Student: How does a binder grip a site that mixes exposed hydrophobic side chains with positive charges and a loop rich in serine and glycine? My target is an HP0495 family protein from Desulfogranum.

Its sequence is: MKKKTLNIPVEGCKPEISYPCLWQYKIIGTDRDSIIDAVMDLLPTTDHLLANSHTSSGGRYVSMNLELVVQSEEQRLSLYDQLVKNPVIKIVL

The starting nanobody is: QVQLQESGGGLVQAGGSLRLSCAASGSPIEENVNTWYRQAPGKQREWVATMLEDEGTIYASSVEGRFTLSRDNAKNTVYLQMNSLKPEDTAVYYCNLREGRLEYWGQGTQVTVSS

Predicted starting complex, target first:
């Protein structure tokens, strides 16, 4: 699956995103295995890539990148909401 | 409406320092998550650093020890102090504010580090 090069909005306006598209979430928490479990529980059958991200926080945080093709804005935002609700996840970017 | 304005970019020699500012309006920075990204010509946008609502910070390993986030709530402004700059730090730097599901972006500020 090929990564899109840019999906960031221009000049502070709401972005126009063409779906389906390859989307990346950056997931930050305190425990790598807990993040993996949370993502696997949420996406048991959906094709995705979950990879460790190089970060520095004095050892307090770990970061992982979650990539998948999202089919719609509703799916993209729903996945965001479900990820941030999980107590093992500190922030989703 | 939330708006972000970056400033403080410019041309600097390797080993030098710059401080970037991201002034926000329309939402308090301390209630939101602030992130800096950068994009060099011909490359994909790269995450640099994030400040959480509680002032917790996390950095990309490529900038750790050289870049420091801070904020001034009275000015509603986040700062990225960039020390020991390298030519590979050359990029347009973008400020991002995440208010729950919503993201807001600045126009970017150019940082150029000459050898």
């Amino acid at each position: 699956m090929k990564k899109k090069t840019l999906n960031i909005p221009v000049e502070g306006c709401k972005p126009e995103i063409s779906y389906p598209c390859l989307w990346q979430y950056k997931i930050i928490g305190t425990d790598r295995d807990s993040i993996i479990d949370a993502v696997m529980d949420l996406l048991p059958t959906t094709d995705h890539l979950l990879a460790n991200s190089h970060t520095s926080s004095g050892g307090r945080y770990v970061s992982m990148n979650l990539e998948l093709v999202v089919q719609s804005e509703e799916q993209r935002l729903s996945l965001y909401d479900q990820l941030v609700k999980n107590p093992v996840i500190k922030i989703v970017l | 409406q939330v708006q972000l304005q970056e400033s403080g970019g410019g041309l600097v020699q390797a080993g030098g320092s710059l401080r970037l500012s991201c002034a926000a309006s329309g939402s308090p920075i301390e209630e939101n998550v602030n992130t800096w990204y950068r994009q060099a010509p011909g490359k994909q946008r790269e995450w640099v650093a994030t400040m959480l609502e509680d002032e917790g910070t996390i950095y990309a390993s490529s900038v750790e020890g050289r870049f420091t986030l801070s904020r001034d709530n009275a000015k509603n402004t986040v700062y990225l102090q960039m020390n020991s700059l390298k030519p590979e730090d050359t990029a347009v730097y973008y400020c991002n504010l995440r208010e729950g599901r919503l993201e807001y972006w600045g126009q970017g500020t150019q940082v150029t580090v000459s050898s």

Tutor: Burying polar groups costs them their water, so they need new partners. All structures and binding effects here are model predictions, not experimental findings. Numbering is sequential along each chain, not by an antibody scheme.

Student: What would you expect from N34V, G56D and R101Y in the binder?

Tutor: Expect stronger binding, probably. In CDR2, G56 only grazes target Y61, whereas D56 hydrogen-bonds to target S56 and the backbone of S57, G58 and R60. In CDR3, position 101 trades a salt bridge with target D81 for contact with V84 and K85. Position 34 makes no steady contact either way. The pose shifts and credit cannot be divided, but all three changes enter the parent sequence.

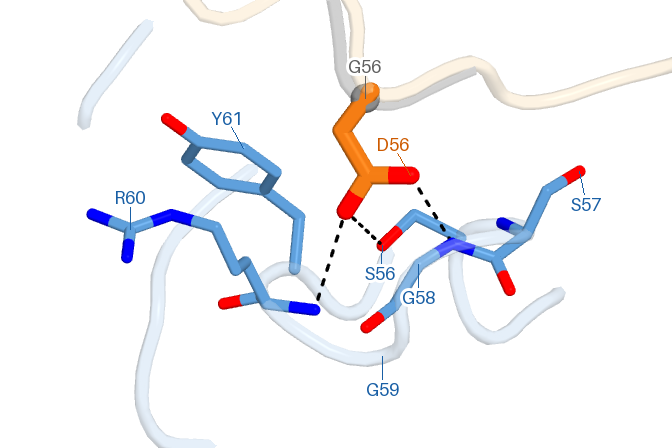
G56D beside target S56 through Y61, with the old binder overlaid on the new pose (old side chain gray, new orange, target blue). Throughout, dashed lines are the polar contacts of just the one model drawn; only those that persist from model to model count as bonds in the text.

Student: Would the binder do better or worse after D56W, T57S and I58L?

Tutor: Worse, by prediction. Tryptophan keeps a hydrogen bond to target S57 but loses the rest of aspartate's network. Binder position 57 loses its hydrogen bonds, and L58 touches target I28 but no longer H54 or S56. The parent stays.

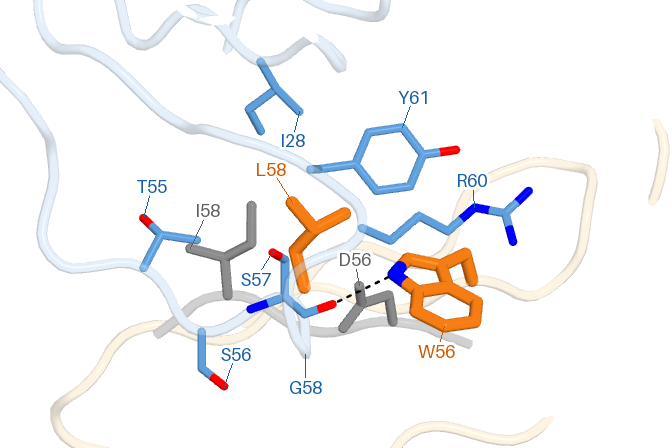
D56W and I58L near target I28, S56, R60 and Y61.

Student: Gain, loss or no change from T50Y with D54I?

Tutor: A large predicted loss, with no reliable placement of the binder. In the parent's CDR2, T50 just brushes target L93, while D54 forms a salt bridge with target R60 and a hydrogen bond to Y61. Isoleucine can make neither, and tyrosine may crowd the interface.

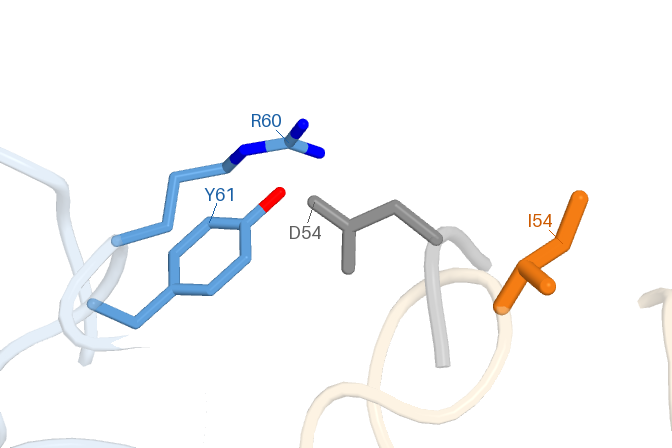
D54I with target R60 and Y61.

Student: What would you expect from D56N alone?

Tutor: Expect weaker binding, likely. Asparagine keeps the hydrogen bonds to target S56 and G58 but loses those to the S57 and R60 backbone. The shape is nearly identical, so this loop probably favors a charged carboxylate, whose oxygens both accept hydrogen bonds.

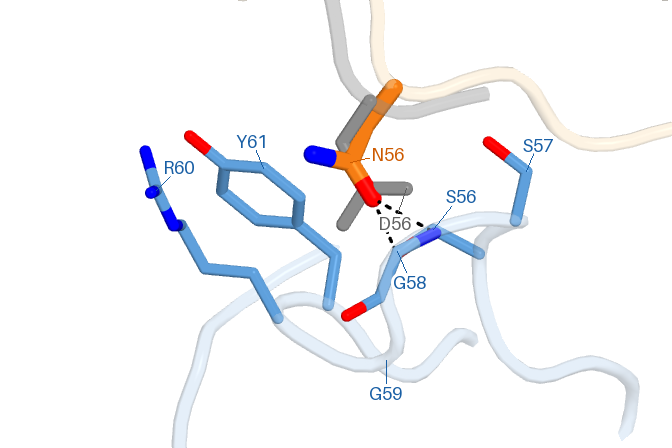
D56N beside target S56 through Y61.

Student: Better or worse after D54Q?

Tutor: Worse, in the model. Neutral glutamine hardly reaches target R60, the salt bridge and the bond to Y61 disappear, and the pose shifts. New contacts by neighboring residues apparently do not compensate.

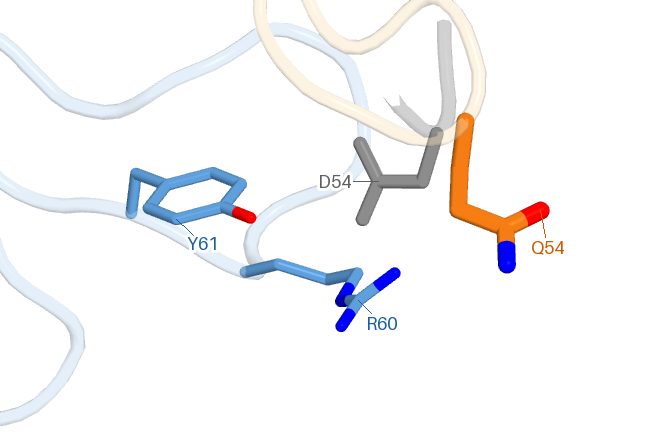
D54Q with target R60 and Y61.

Student: Gain, loss or no change from L52Y with D56N?

Tutor: A large computed loss, with no trustworthy complex to inspect. The parent's L52, in CDR2, rests against target Y61 and K90. D56N alone costs less, so tyrosine seems to add harm here, perhaps through a poorly accommodated hydroxyl.

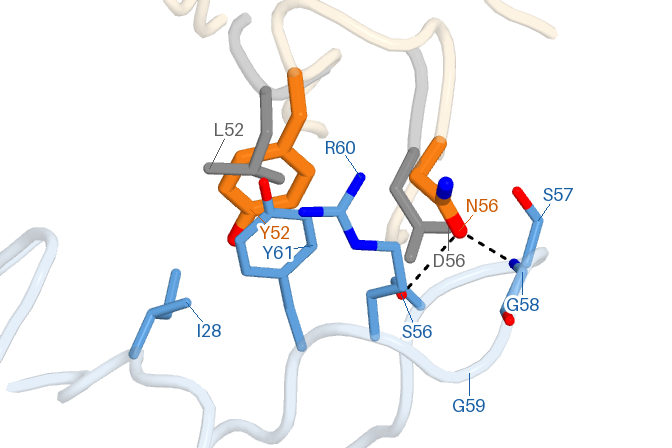
D56N and L52Y near target I28 and S56 through Y61.

Student: What would you expect from L52M and D54W?

Tutor: Expect weaker binding. Methionine keeps target Y61 and exchanges K90 for I28. Tryptophan lies against target R60 and Y61 without aspartate's polar bonds.

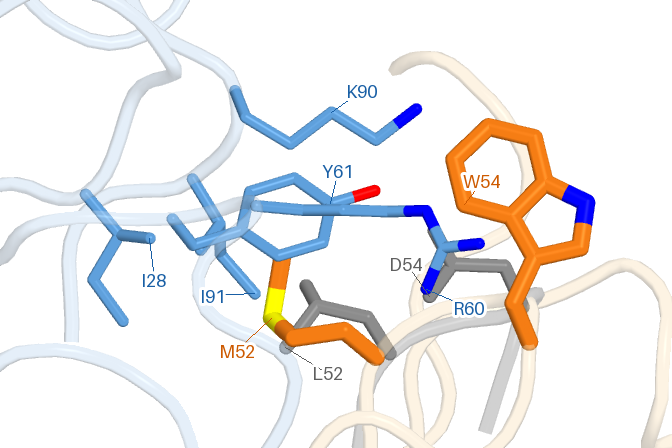
L52M and D54W near target I28, R60, Y61 and K90.

Student: And D54W by itself, better or worse?

Tutor: Worse is the prediction. Tryptophan now touches only target R60, suggesting that bulk cannot replace the salt bridge and hydrogen bond. This change could explain the previous trial without any harm from methionine.

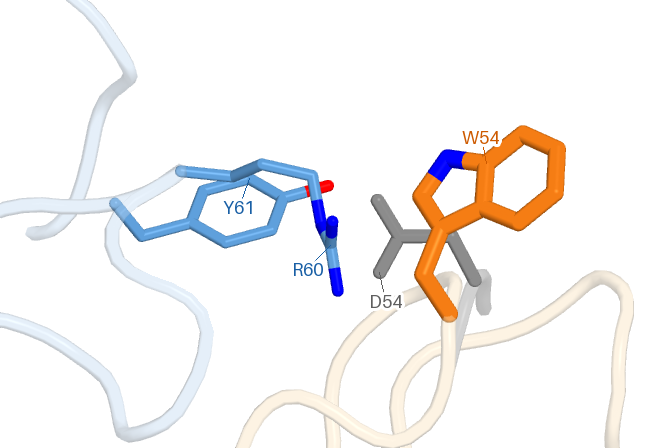
D54W with target R60 and Y61.

Student: Gain, loss or no change from D56S with Y101L?

Tutor: A predicted loss. Serine touches target Y61 but makes none of aspartate's loop hydrogen bonds, and leucine keeps target V84 while losing K85. The pose shifts, and binder D54 loses target Y61. Either change could contribute.

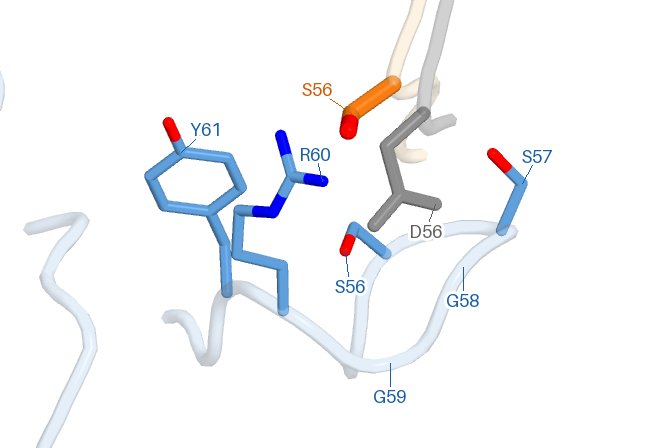
D56S beside target S56 through Y61.

Student: What would you expect from Y104F?

Tutor: Expect roughly unchanged binding. Neither ring makes steady target contact from this CDR3 position, so the hydroxyl seems dispensable, although the pose moves. The parent keeps tyrosine.

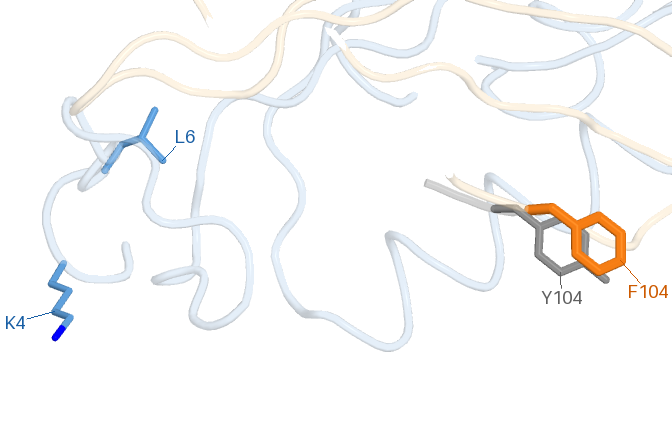
Y104F with target K4 and L6.

Student: Better or worse after R98V?

Tutor: Neither, the model finds it similar. Valine keeps this CDR3 position against target I91 but drops the hydrogen bonds to Y80 and the V92 backbone. Those bonds may barely repay the cost of displacing water. The parent keeps arginine.

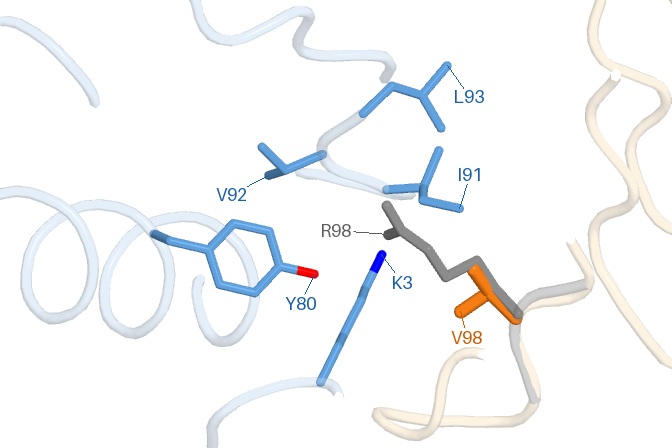
R98V near target Y80, I91, V92 and L93.

Student: Gain, loss or no change from D54N with D56N?

Tutor: A large predicted loss, and the binder's placement becomes uncertain. Both carboxylates near target R60 turn into neutral amides. Since this is worse than D56N alone, charge probably matters at position 54 too.

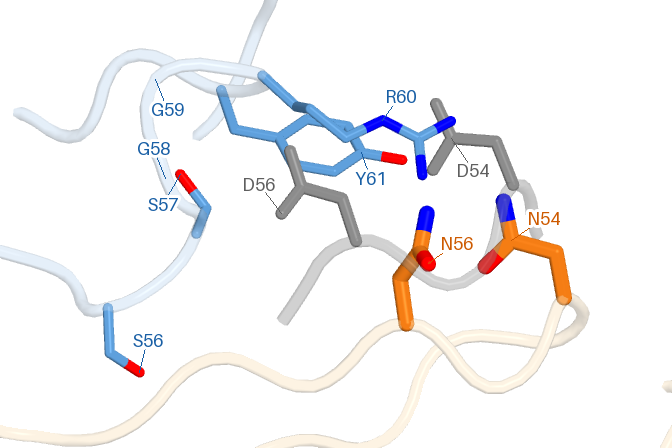
D54N and D56N beside target S56 through Y61.

Student: What would you expect from D54E?

Tutor: Expect weaker binding, likely. Glutamate keeps the charge, yet loses the salt bridge to target R60 and the bond to Y61. It still touches R60 and hydrogen-bonds to it through its own backbone. An extra methylene seems to misplace the carboxylate.

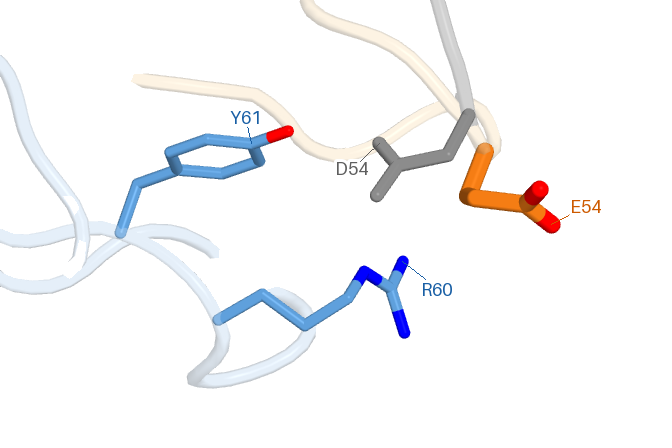
D54E with target R60 and Y61.

Student: Better or worse after T50S with D56Q?

Tutor: Far worse, by prediction, with no dependable pose. T50S removes a methyl near target L93, while D56Q makes the loop-binding side chain longer and neutral. Earlier trials cast suspicion on glutamine, but nothing separates the two.

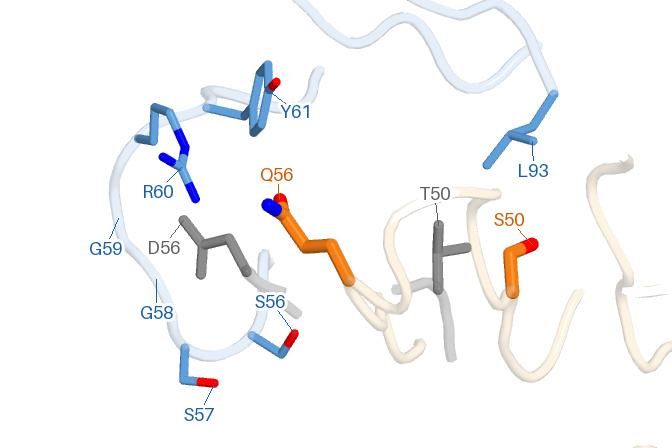
D56Q and T50S near target S56 through Y61 and L93.

Student: Gain, loss or no change from D54E with D56A?

Tutor: A large computed loss. In a shifted pose, E54 forms salt bridges with target R60 and K90 and hydrogen-bonds to Y61, but A56 merely touches Y61. Those salt bridges apparently cannot replace the hydrogen bonds to the loop.

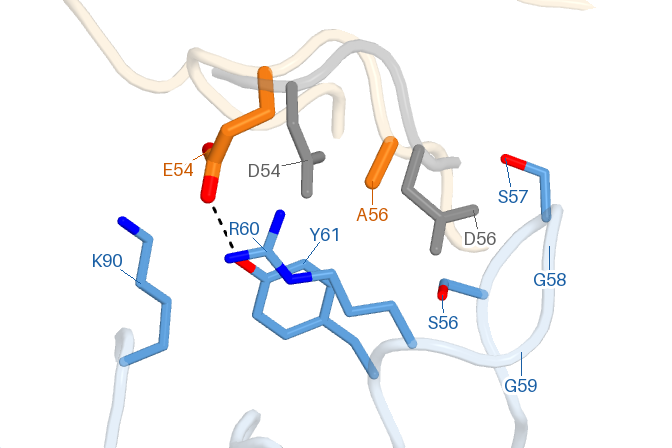
D56A and D54E near target S56 through Y61 and K90.

Student: What would you expect from L52F?

Tutor: Expect stronger binding. Phenylalanine keeps leucine's contacts with target Y61 and K90 and also reaches I28. Its broad nonpolar ring plausibly covers this patch better, without tyrosine's hydroxyl to satisfy. Despite small contact losses elsewhere, F52 joins the parent sequence.

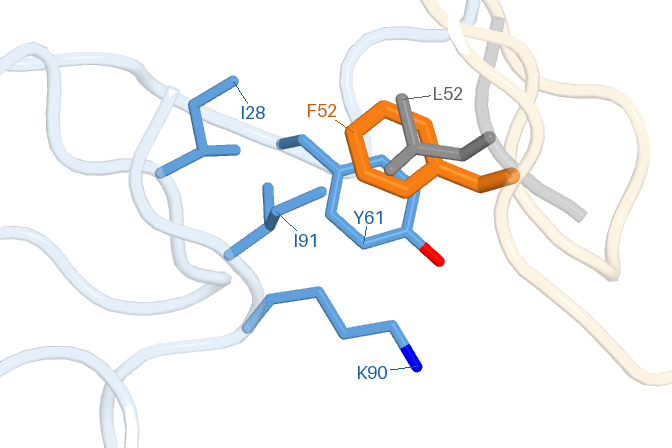
L52F among target I28, Y61, K90 and I91.

Student: Better or worse after I58M with Y101K?

Tutor: Better, in the prediction, and both are kept. Methionine retains isoleucine's contacts with target I28, H54 and S56 and adds T55, Y61, V62 and S63, perhaps because its flexible chain follows the surface. Position 101 trades contact with target K85 for contact with V84 and a hydrogen bond to its backbone. The pose shifts, and neither change earns sole credit.

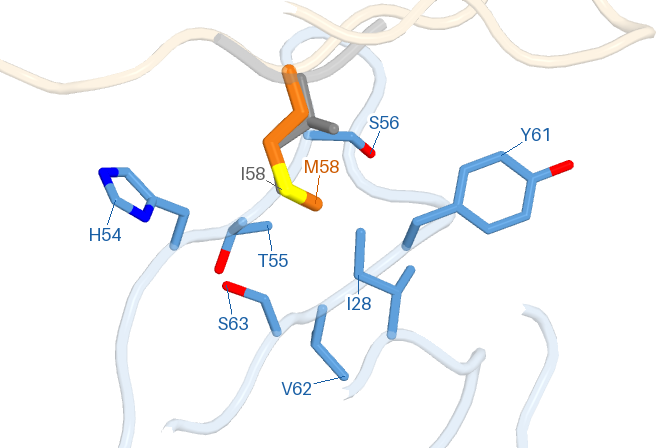
I58M among target I28, H54, T55, S56, Y61, V62 and S63.

Student: Which design comes out best overall?

Tutor: This last one, carrying N34V, L52F, G56D, I58M and R101K. It is predicted to bind far better than the start, with a confidently modelled interface.

Its sequence is: QVQLQESGGGLVQAGGSLRLSCAASGSPIEENVVTWYRQAPGKQREWVATMFEDEDTMYASSVEGRFTLSRDNAKNTVYLQMNSLKPEDTAVYYCNLREGKLEYWGQGTQVTVSS

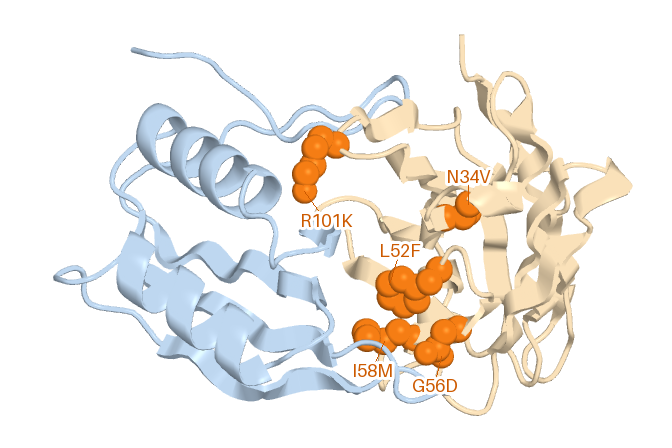
The final complex, with the target pale blue, the binder pale orange and side chains that differ from the start as orange spheres.

Student: So what does this target want from a binder?

Tutor: The predictions favor an interface carried by CDR2, with short, negatively charged aspartates at binder positions 54 and 56. D54 pairs with target R60 and Y61, while D56 hydrogen-bonds along the loop from S56 to R60. Beside them, the models favor nonpolar cover over target I28 and Y61: phenylalanine at 52 and, less certainly, methionine at 58.

Lysine at binder 101 is compatible with the target helix at V84, though never tested alone, and positions 98 and 104 tolerate the substitutions tried. The predictions argue against neutralizing, lengthening or otherwise replacing either aspartate, and suggest caution with tyrosine at 52 and with changes at 50 or 57, which appear only in combinations that fare worse.